The starting design was a 68-residue minibinder whose two helices and N-terminal loop lay against the strands and neighbouring loops of a bacterial 4-hydroxybenzoyl-CoA thioesterase. All structures and changes in binding described here were computed, and none was measured.

Target sequence: MEADSARGAPAPQRQHFTRFVSISSRWMDNDVYGHINNVVYYSFFDTAVNGLMLEAELLDPKEGPVIALVVETQCTYRRSLSFPELIEVGVRVAHLGTTSIRYEIGVFAAGSADCAANGQFVHVYVDAVTRRPAPIPPACRAFLDGLRGPSST

Starting binder sequence: SHYMLSDEELLELFEDLMEDFMEELEELMEEYPDGGNEEEIIELIEEFFDMFEDFYDIFEERMERRRQ

Modelled complex:
């Protein structure tokens, strides 16, 4: 009986993702069983998404007009990773709303074709001062639209 | 550490959006008591409607997940 194959959708391949970010795993990421703790994978999501925005100069934690709040996260774990593996995180924008963004994330060991974990990550933008919902700024929207990949046209 | 908005926090954001819509609509109606601002009202409705849809989708997805 292949009950494991009925647990979810097939693992995404690397070509599904528009952009990749490299993250070094750390000694402390491993749990007592010798594998990166599942909760650490969410930090990979945060680091990849926010890192891309920082690199593009579209995120300024101190003076930016908006901030992104995490509304939803989900991760499917397929195989374990361990320190000292280099982590490669694939990012794709699956849905670009007016105030919200849904990212699809894939976690790979460097040089591996196997997706070790994949999930979704949802942001809602709010005004940095009032903390009330706000539209995604035009420059951010343009950058994020470029991360949607071919199937999102 | 990982942080995700609670149902209460998400609802508060939605309520804030509703309040902002109503306040902006009231301001438009007060500034043009004789009318003539229909295009501005339509644009306001369209902008907020898109944001309400974003929240509706988020709420719907949370409710679906809890029924499983």
């Amino acid at each position: 009986m292949e009950a494991d194959s009925a647990r979810g959708a097939p693992a995404p391949q690397r070509q599904h993702f528009t952009r990749f970010v490299s993250i070094s795993s750390r000694w402390m990421d491993n749990d007592v069983y010798g594998h990166i703790n599942n909760v650490v994978y969410y930090s990979f999501f945060d680091t990849a998404v926010n890192g891309l925005m920082l690199e593009a100069e579209l995120l300024d934690p101190k003076e930016g007009p908006v901030i992104a709040l995490v509304v939803e996260t989900q991760c499917t774990y397929r195989r374990s990773l361990s320190f000292p593996e280099l982590i490669e995180v694939g990012v794709r924008v699956a849905h670009l709303g007016t105030t919200s963004i849904r990212y699809e994330i894939g976690v790979f060991a460097a040089g591996s074709a196997d997706c070790a974990a994949n999930g979704q990550f949802v942001h809602v933008y709010v005004d940095a001062v009032t903390r009330r919902p706000a539209p995604i700024p035009p420059a951010c929207r343009a950058f994020l639209d470029g991360l949607r990949g071919p199937s999102s046209t | 550490s990982h942080y995700m908005l609670s149902d209460e926090e998400l609802l508060e954001l939605f309520e804030d959006l509703m309040e902002d819509f109503m306040e902006e609509l009231e301001e438009l109606m007060e500034e043009y008591p004789d009318g003539g601002n229909e295009e501005e009202i339509i644009e306001l409705i369209e902008e907020f409607f898109d944001m309400f849809e974003d929240f509706y989708d988020i709420f719907e997805e949370r409710m679906e997940r809890r029924r499983q």

In the binder's loop, L5 formed a backbone hydrogen bond with target V70. Helix 1 set L13 and L17 against target P133, and D16, E19 and D20 around target R132. Helix 2 ran from the target's G97–S100 loop, met by M51 and D54, to target V71 and E72. Each variant was compared with the parent sequence, the best design up to that point. Below, residues belong to the binder unless assigned to the target.

The first variant, D20W+I58W, replaced an aspartate salt-bridged to target R132 and an isoleucine resting on target V71. Predicted binding was far weaker. No reliable bound arrangement emerged, perhaps because the indole rings crowded the interface while a charge pair was lost.

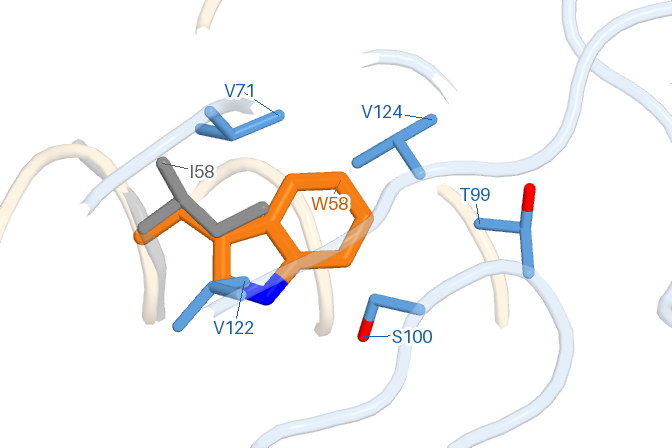
Close-up of I58W near target V71, V122 and V124, with the old side chain gray, the new one orange and target residues blue. Throughout, dashed lines are the polar contacts of just the one model drawn; the text counts only contacts that most of the models share.

L5V+F55A+R65L altered the side chains meeting target L69, the target's T99/V124/P133 patch and target E72, respectively. It was far inferior by the score, and the binder could not be placed with confidence. Removing the phenyl ring may have left a cavity, although the three edits were not separated.

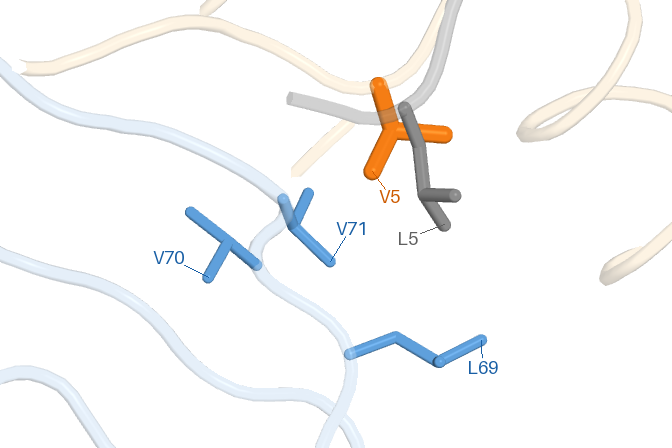
Overlay of L5V beside target L69, V70 and V71.

M4V+M51H exchanged two methionines, the first lying against target V71 and E72, the second against target T98, T99 and P135. Predicted binding weakened greatly, leaving the complex uncertain. A rigid, polar imidazole plausibly fitted poorly where flexible M51 had lain between target loops.

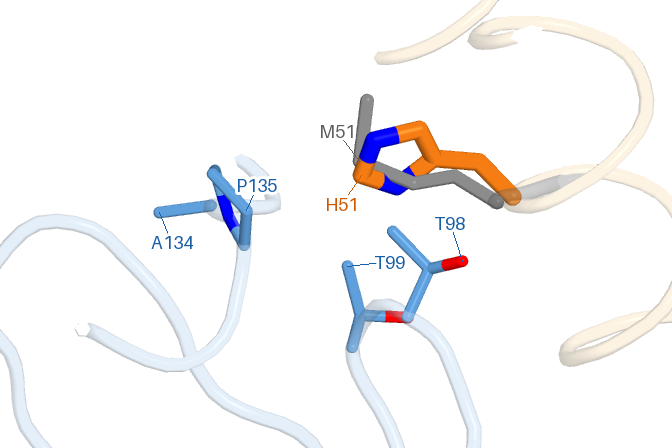
M51H among target T98, T99, A134 and P135.

In D54L+F55N, leucine replaced an aspartate hydrogen-bonded to the backbone of target T98, T99 and S100, and asparagine replaced the ring on target T99, V124 and P133. The variant proved far inferior by the score and yielded no trustworthy placement. Either edit could have been responsible, since a leucine side chain cannot accept hydrogen bonds and asparagine offers little nonpolar surface.

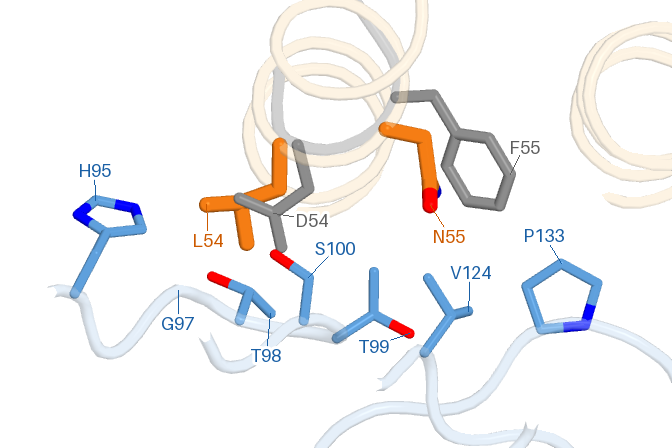
Overlay of D54L+F55N with target G97–S100, V124 and P133.

D16Y+D20E changed two salt-bridge partners of target R132. Predicted binding was weaker. Y16 retained the packing and backbone hydrogen bond with that arginine, but E20 only grazed target P133. Both salt bridges were gone, suggesting that the position of a carboxylate mattered as well as its charge.

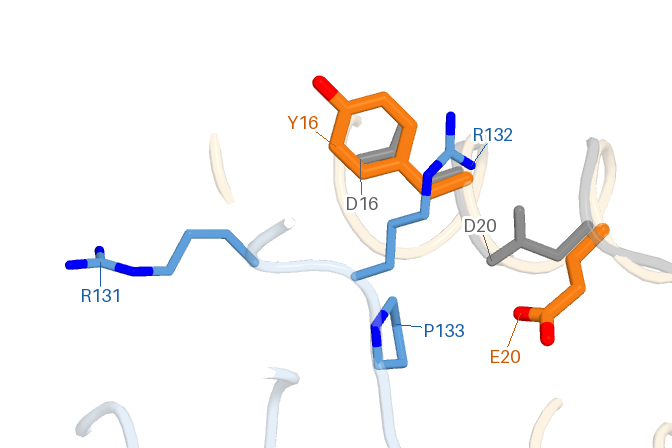
D16Y+D20E beside target R131, R132 and P133.

L10Y+E47D enlarged a leucine on target V71 and shortened a glutamate that brushed target P135. By the score this was far inferior. With no dependable model of the complex, crowding of the target strand by tyrosine remained only a possible explanation.

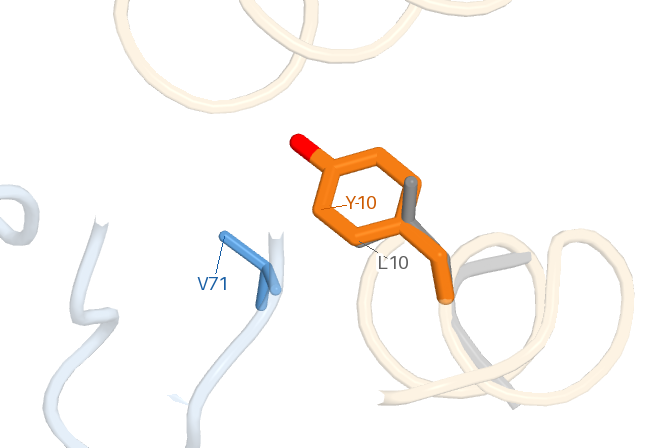
L10Y next to target V71.

L5V+L13M edited the leucine on target L69 and the one on target V126 and P133. The result was weaker predicted binding. V5 kept its backbone bond and touched target L69 and V71, while H2 gained contacts with target D46 and V70. M13 held target P133 but traded target V126 for L69, so a less snug fit may have outweighed those additions.

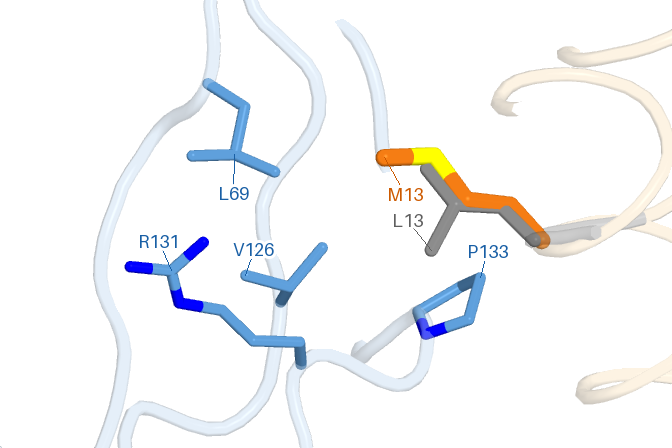
L13M among target L69, V126, R131 and P133.

F55V+E61D+R65E shrank the ring on target T99, V124 and P133, shortened a glutamate skirting target R102 and Q120, and reversed the charge paired with target E72. Predicted binding was much weaker, and no convincing complex formed. Lost packing and repulsion between acids were both plausible causes.

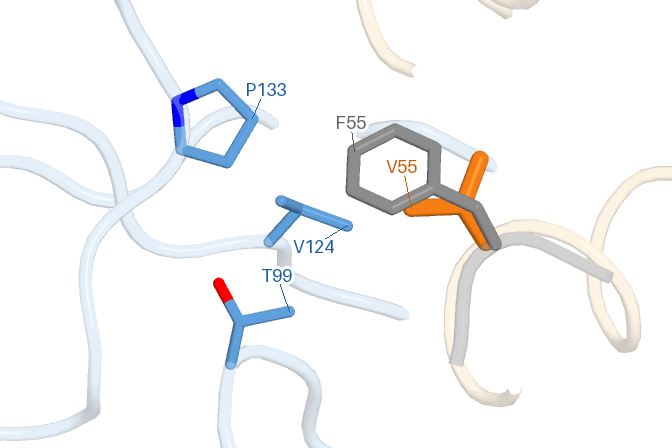
F55V facing target T99, V124 and P133.

E19W+I58W put tryptophans in place of a salt-bridge partner of target R132 and the isoleucine on target V71. It was far inferior by the score, with the binder's position unresolved. Both variants containing I58W had now fared alike, pointing to limited room there, though each had also removed an acid.

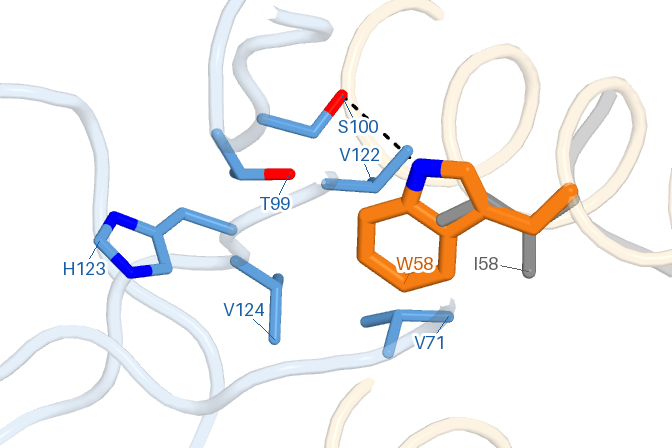
I58W with target V71, T99, S100 and V122–V124.

H2N+D50G replaced a histidine that touched target Y42 and hydrogen-bonded to target T73, along with an aspartate against target T98. Predicted binding was stronger, and this became the parent sequence. N2 made no lasting contact and G50 scarcely reached target T98, but M51 gained target A134 and R65 gained target Q74. Removing the aspartate may have let helix 2 settle better, though neither edit was tested alone.

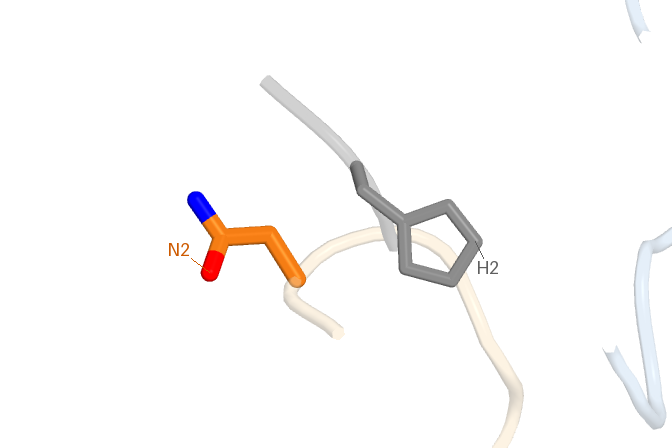
Overlay of H2N, with no target residue near enough to be drawn.

E61L+E64H changed one glutamate at the fringe of target R102 and another with no regular partner. Predicted binding was essentially unchanged, so the parent sequence was retained. L61 only skimmed target R102 and V122, H64 met target A3, and M4 added target V70. These contacts apparently offered little net benefit.

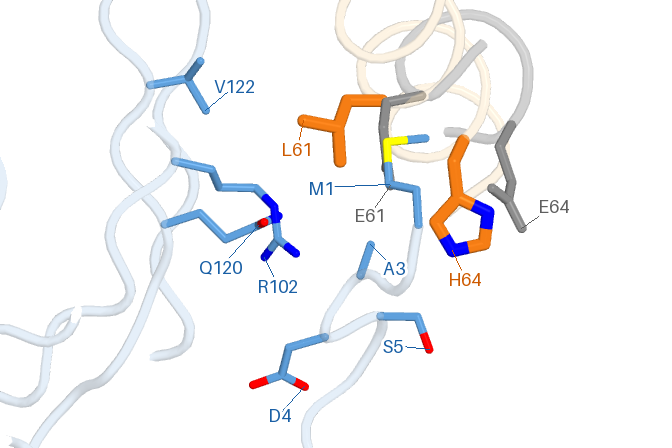
E61L+E64H with target A3, R102, Q120 and V122.

L17A+E23R+E61R trimmed a leucine on target P133 and converted two glutamates, E23 free of the target and E61 just reaching target R102. Superior by the score, it became the parent sequence. A17 still touched target P133, R23 had no steady partner, and R61 hydrogen-bonded to target Q120 while lying against the like-charged target R102. E47 gained packing with target P135 and I58 with target V122, whereas L5 lost target L69 and V70, and F55 lost target T99. The new hydrogen bond may have helped, but such mixed changes gave no clear explanation.

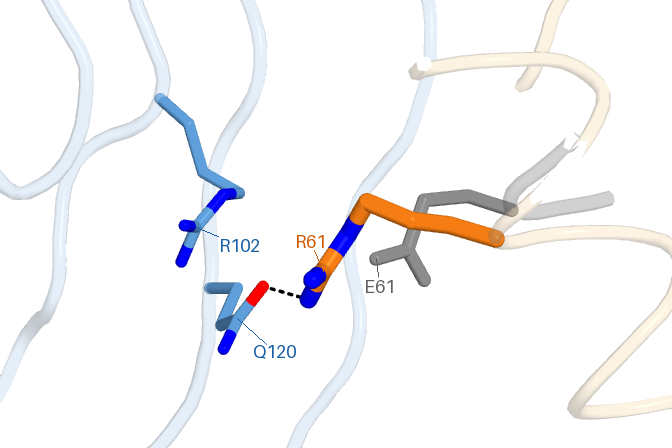
E61R beside target R102 and Q120.

D54E+R65E lengthened the aspartate bonded to the target's T98–S100 backbone and replaced the arginine paired with target E72. Predicted binding became far weaker, and the binder had no assured position. An extra methylene could have misaligned the carboxylate in the loop, and E65 could have repelled target E72.

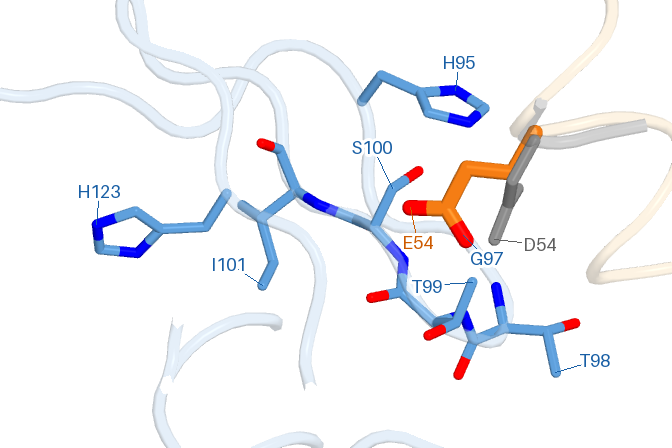
Overlay of D54E at target H95 and G97–S100.

E47L+M51Q+R62K edited the glutamate on target P135, the methionine spanning target T98, T99, A134 and P135, and the arginine bonded to target V71 and E72. It was inferior by the score. L47 preserved its contact, but Q51 exchanged broad packing for a hydrogen bond to target T99, and K62 kept the bond to the target V71 backbone without the salt bridge. D54 also lost some of its hold on the target loop. These losses probably outweighed the backbone bonds that Y3 and L5 gained with target V70.

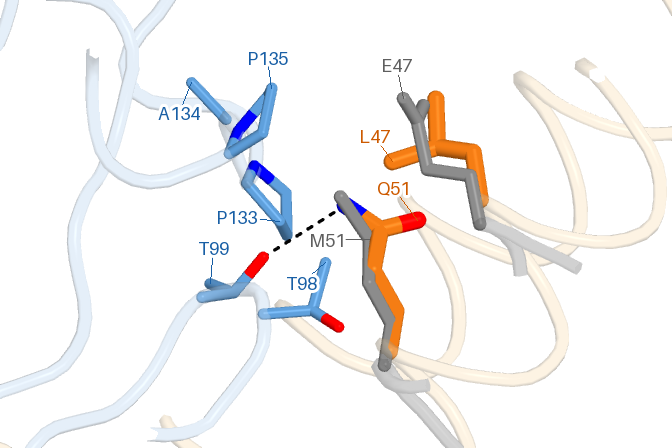
E47L+M51Q with target T98, T99 and P133–P135.

A17L+D54L restored leucine at a position touching target P133 and removed the carboxylate held by the target's G97–S100 loop. Predicted binding was far weaker, with no credible bound structure. Because earlier parent sequences had accommodated L17, the loss of the D54 hydrogen bonds was the likelier cause.

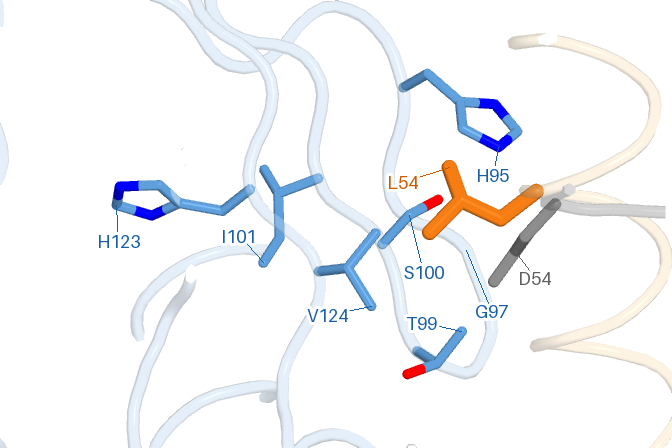
Overlay of D54L near target G97, T99 and S100.

D16S+D20I substituted neutral residues for two aspartates salt-bridged to target R132. The score marked it as inferior. S16 made only glancing contact with target R132 and P133, I20 leaned on the arginine without pairing its charge, and I58 left target V122. As with D16Y+D20E, lost electrostatic attraction was a likely reason.

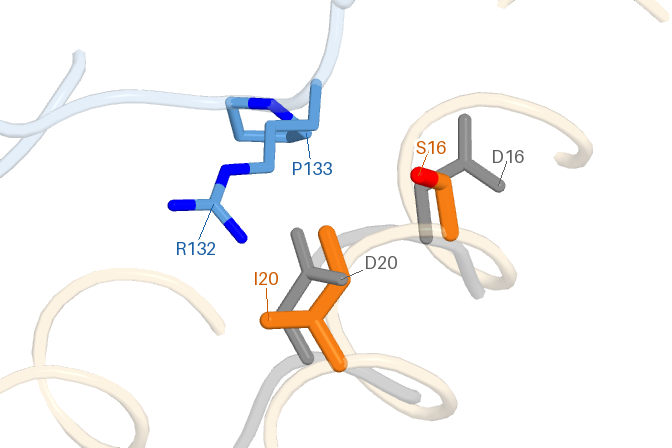
D16S+D20I beside target R132 and P133.

G50Y+R62Q added a ring where glycine had lightly met target T98, and neutralised the arginine bonded to the target V71 backbone and target E72. Much weaker predicted binding followed, and the contacts could not be established. Tyrosine may have obstructed the target loop, while glutamine lacked arginine's reach and charge.

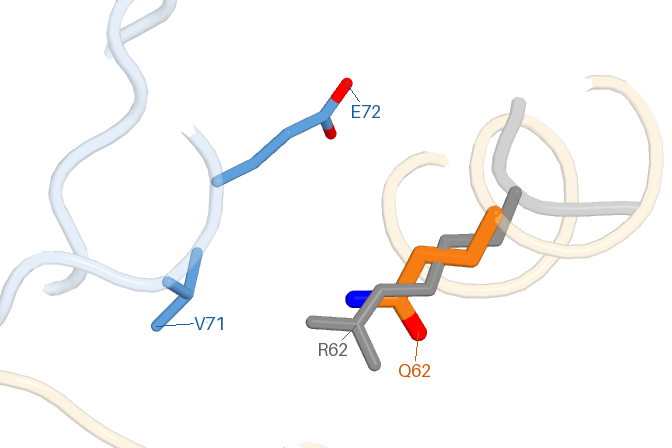
R62Q near target V71 and E72.

L10V+Y56D+R65A changed the leucine on target V71, a tyrosine without stable target contact and an arginine paired with target E72. It was level with the parent sequence by the score and was not carried forward. V10 still met target V71, while D56 and A65 had no steady partners. L5 regained target L69 and V70, perhaps offsetting losses that included the R62 and R65 salt bridges. The charge of R65 therefore seemed dispensable in this setting.

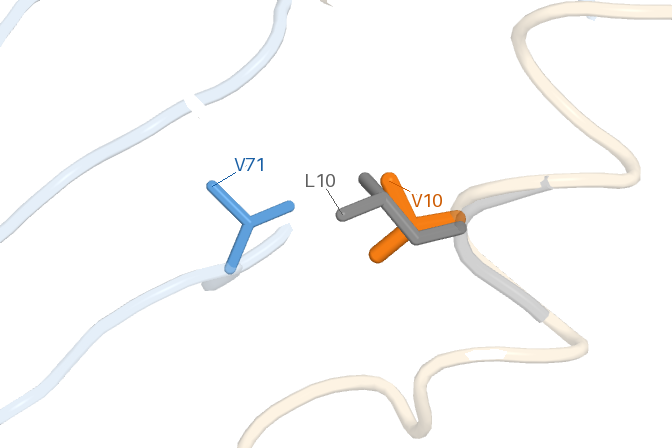
L10V against target V71.

M4V+M63E replaced a methionine then resting on target E72 and another with no consistent target contact. Predicted binding was stronger, and both edits were kept. V4 lay against target V71, E63 stayed off the target, L5 recovered target L69 and V70, and L13 regained target V126, although I58 left target V122 and R62 lost its salt bridge. The β-branched valine may have favoured an extended loop alongside the target strand. Its acceptance here also suggested that histidine had been the liability in M4V+M51H.

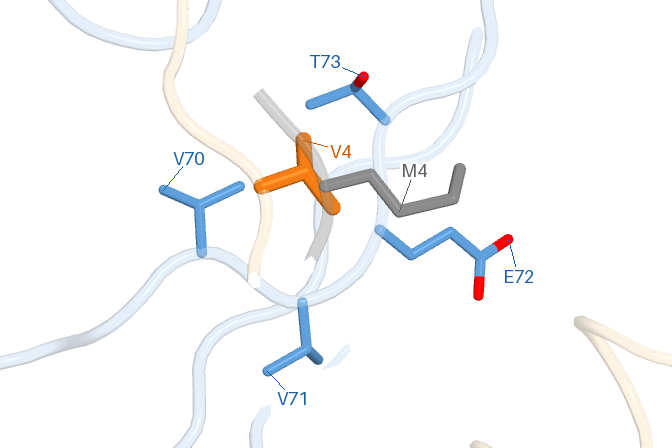
M4V along target V70–T73.

This variant was the best overall and far superior to the starting design by the score. It carried H2N+M4V+L17A+E23R+D50G+E61R+M63E, and its interface was predicted with confidence, with R61 now salt-bridged to target E72.

Final binder sequence: SNYVLSDEELLELFEDAMEDFMRELEELMEEYPDGGNEEEIIELIEEFFGMFEDFYDIFERREERRRQ

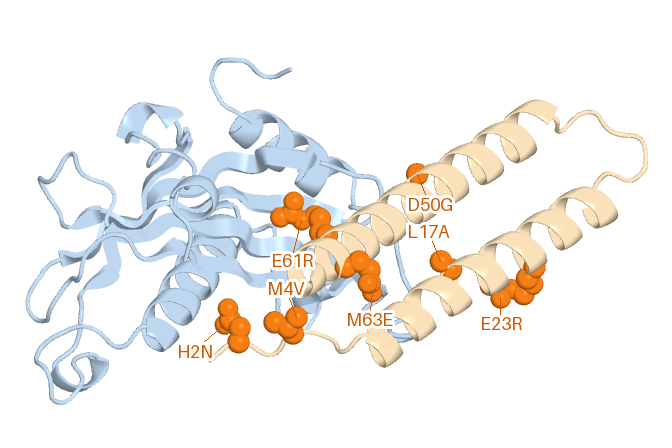
The whole final complex, with the target pale blue, the binder pale orange and side chains that differ from the start as orange spheres.

Because every variant combined edits, the preferences of individual positions remained inferences. The predictions most clearly favoured aspartate at position 54, whose short carboxylate bonded to the target's T98–S100 backbone. Around it they favoured a flexible nonpolar M51 between the target loops, an aromatic F55 on target P133 and a minimal residue at position 50. Along target L69–V71 they preferred modest aliphatic side chains at positions 4, 5, 10 and 58, with L13 nearby on target V126 and P133. Charged residues completed the interface: aspartates at 16 and 20 for target R132, and arginines at 61 and 62 near target V71 and E72.

The predictions tolerated alanine at 17 and 65 and valine at 10. They disfavoured variants that placed aromatic bulk at 10, 50 or 58, made 51 polar, shrank 55, lengthened or neutralised 54, stripped salt bridges from target R132, or set an acid at 65 opposite target E72.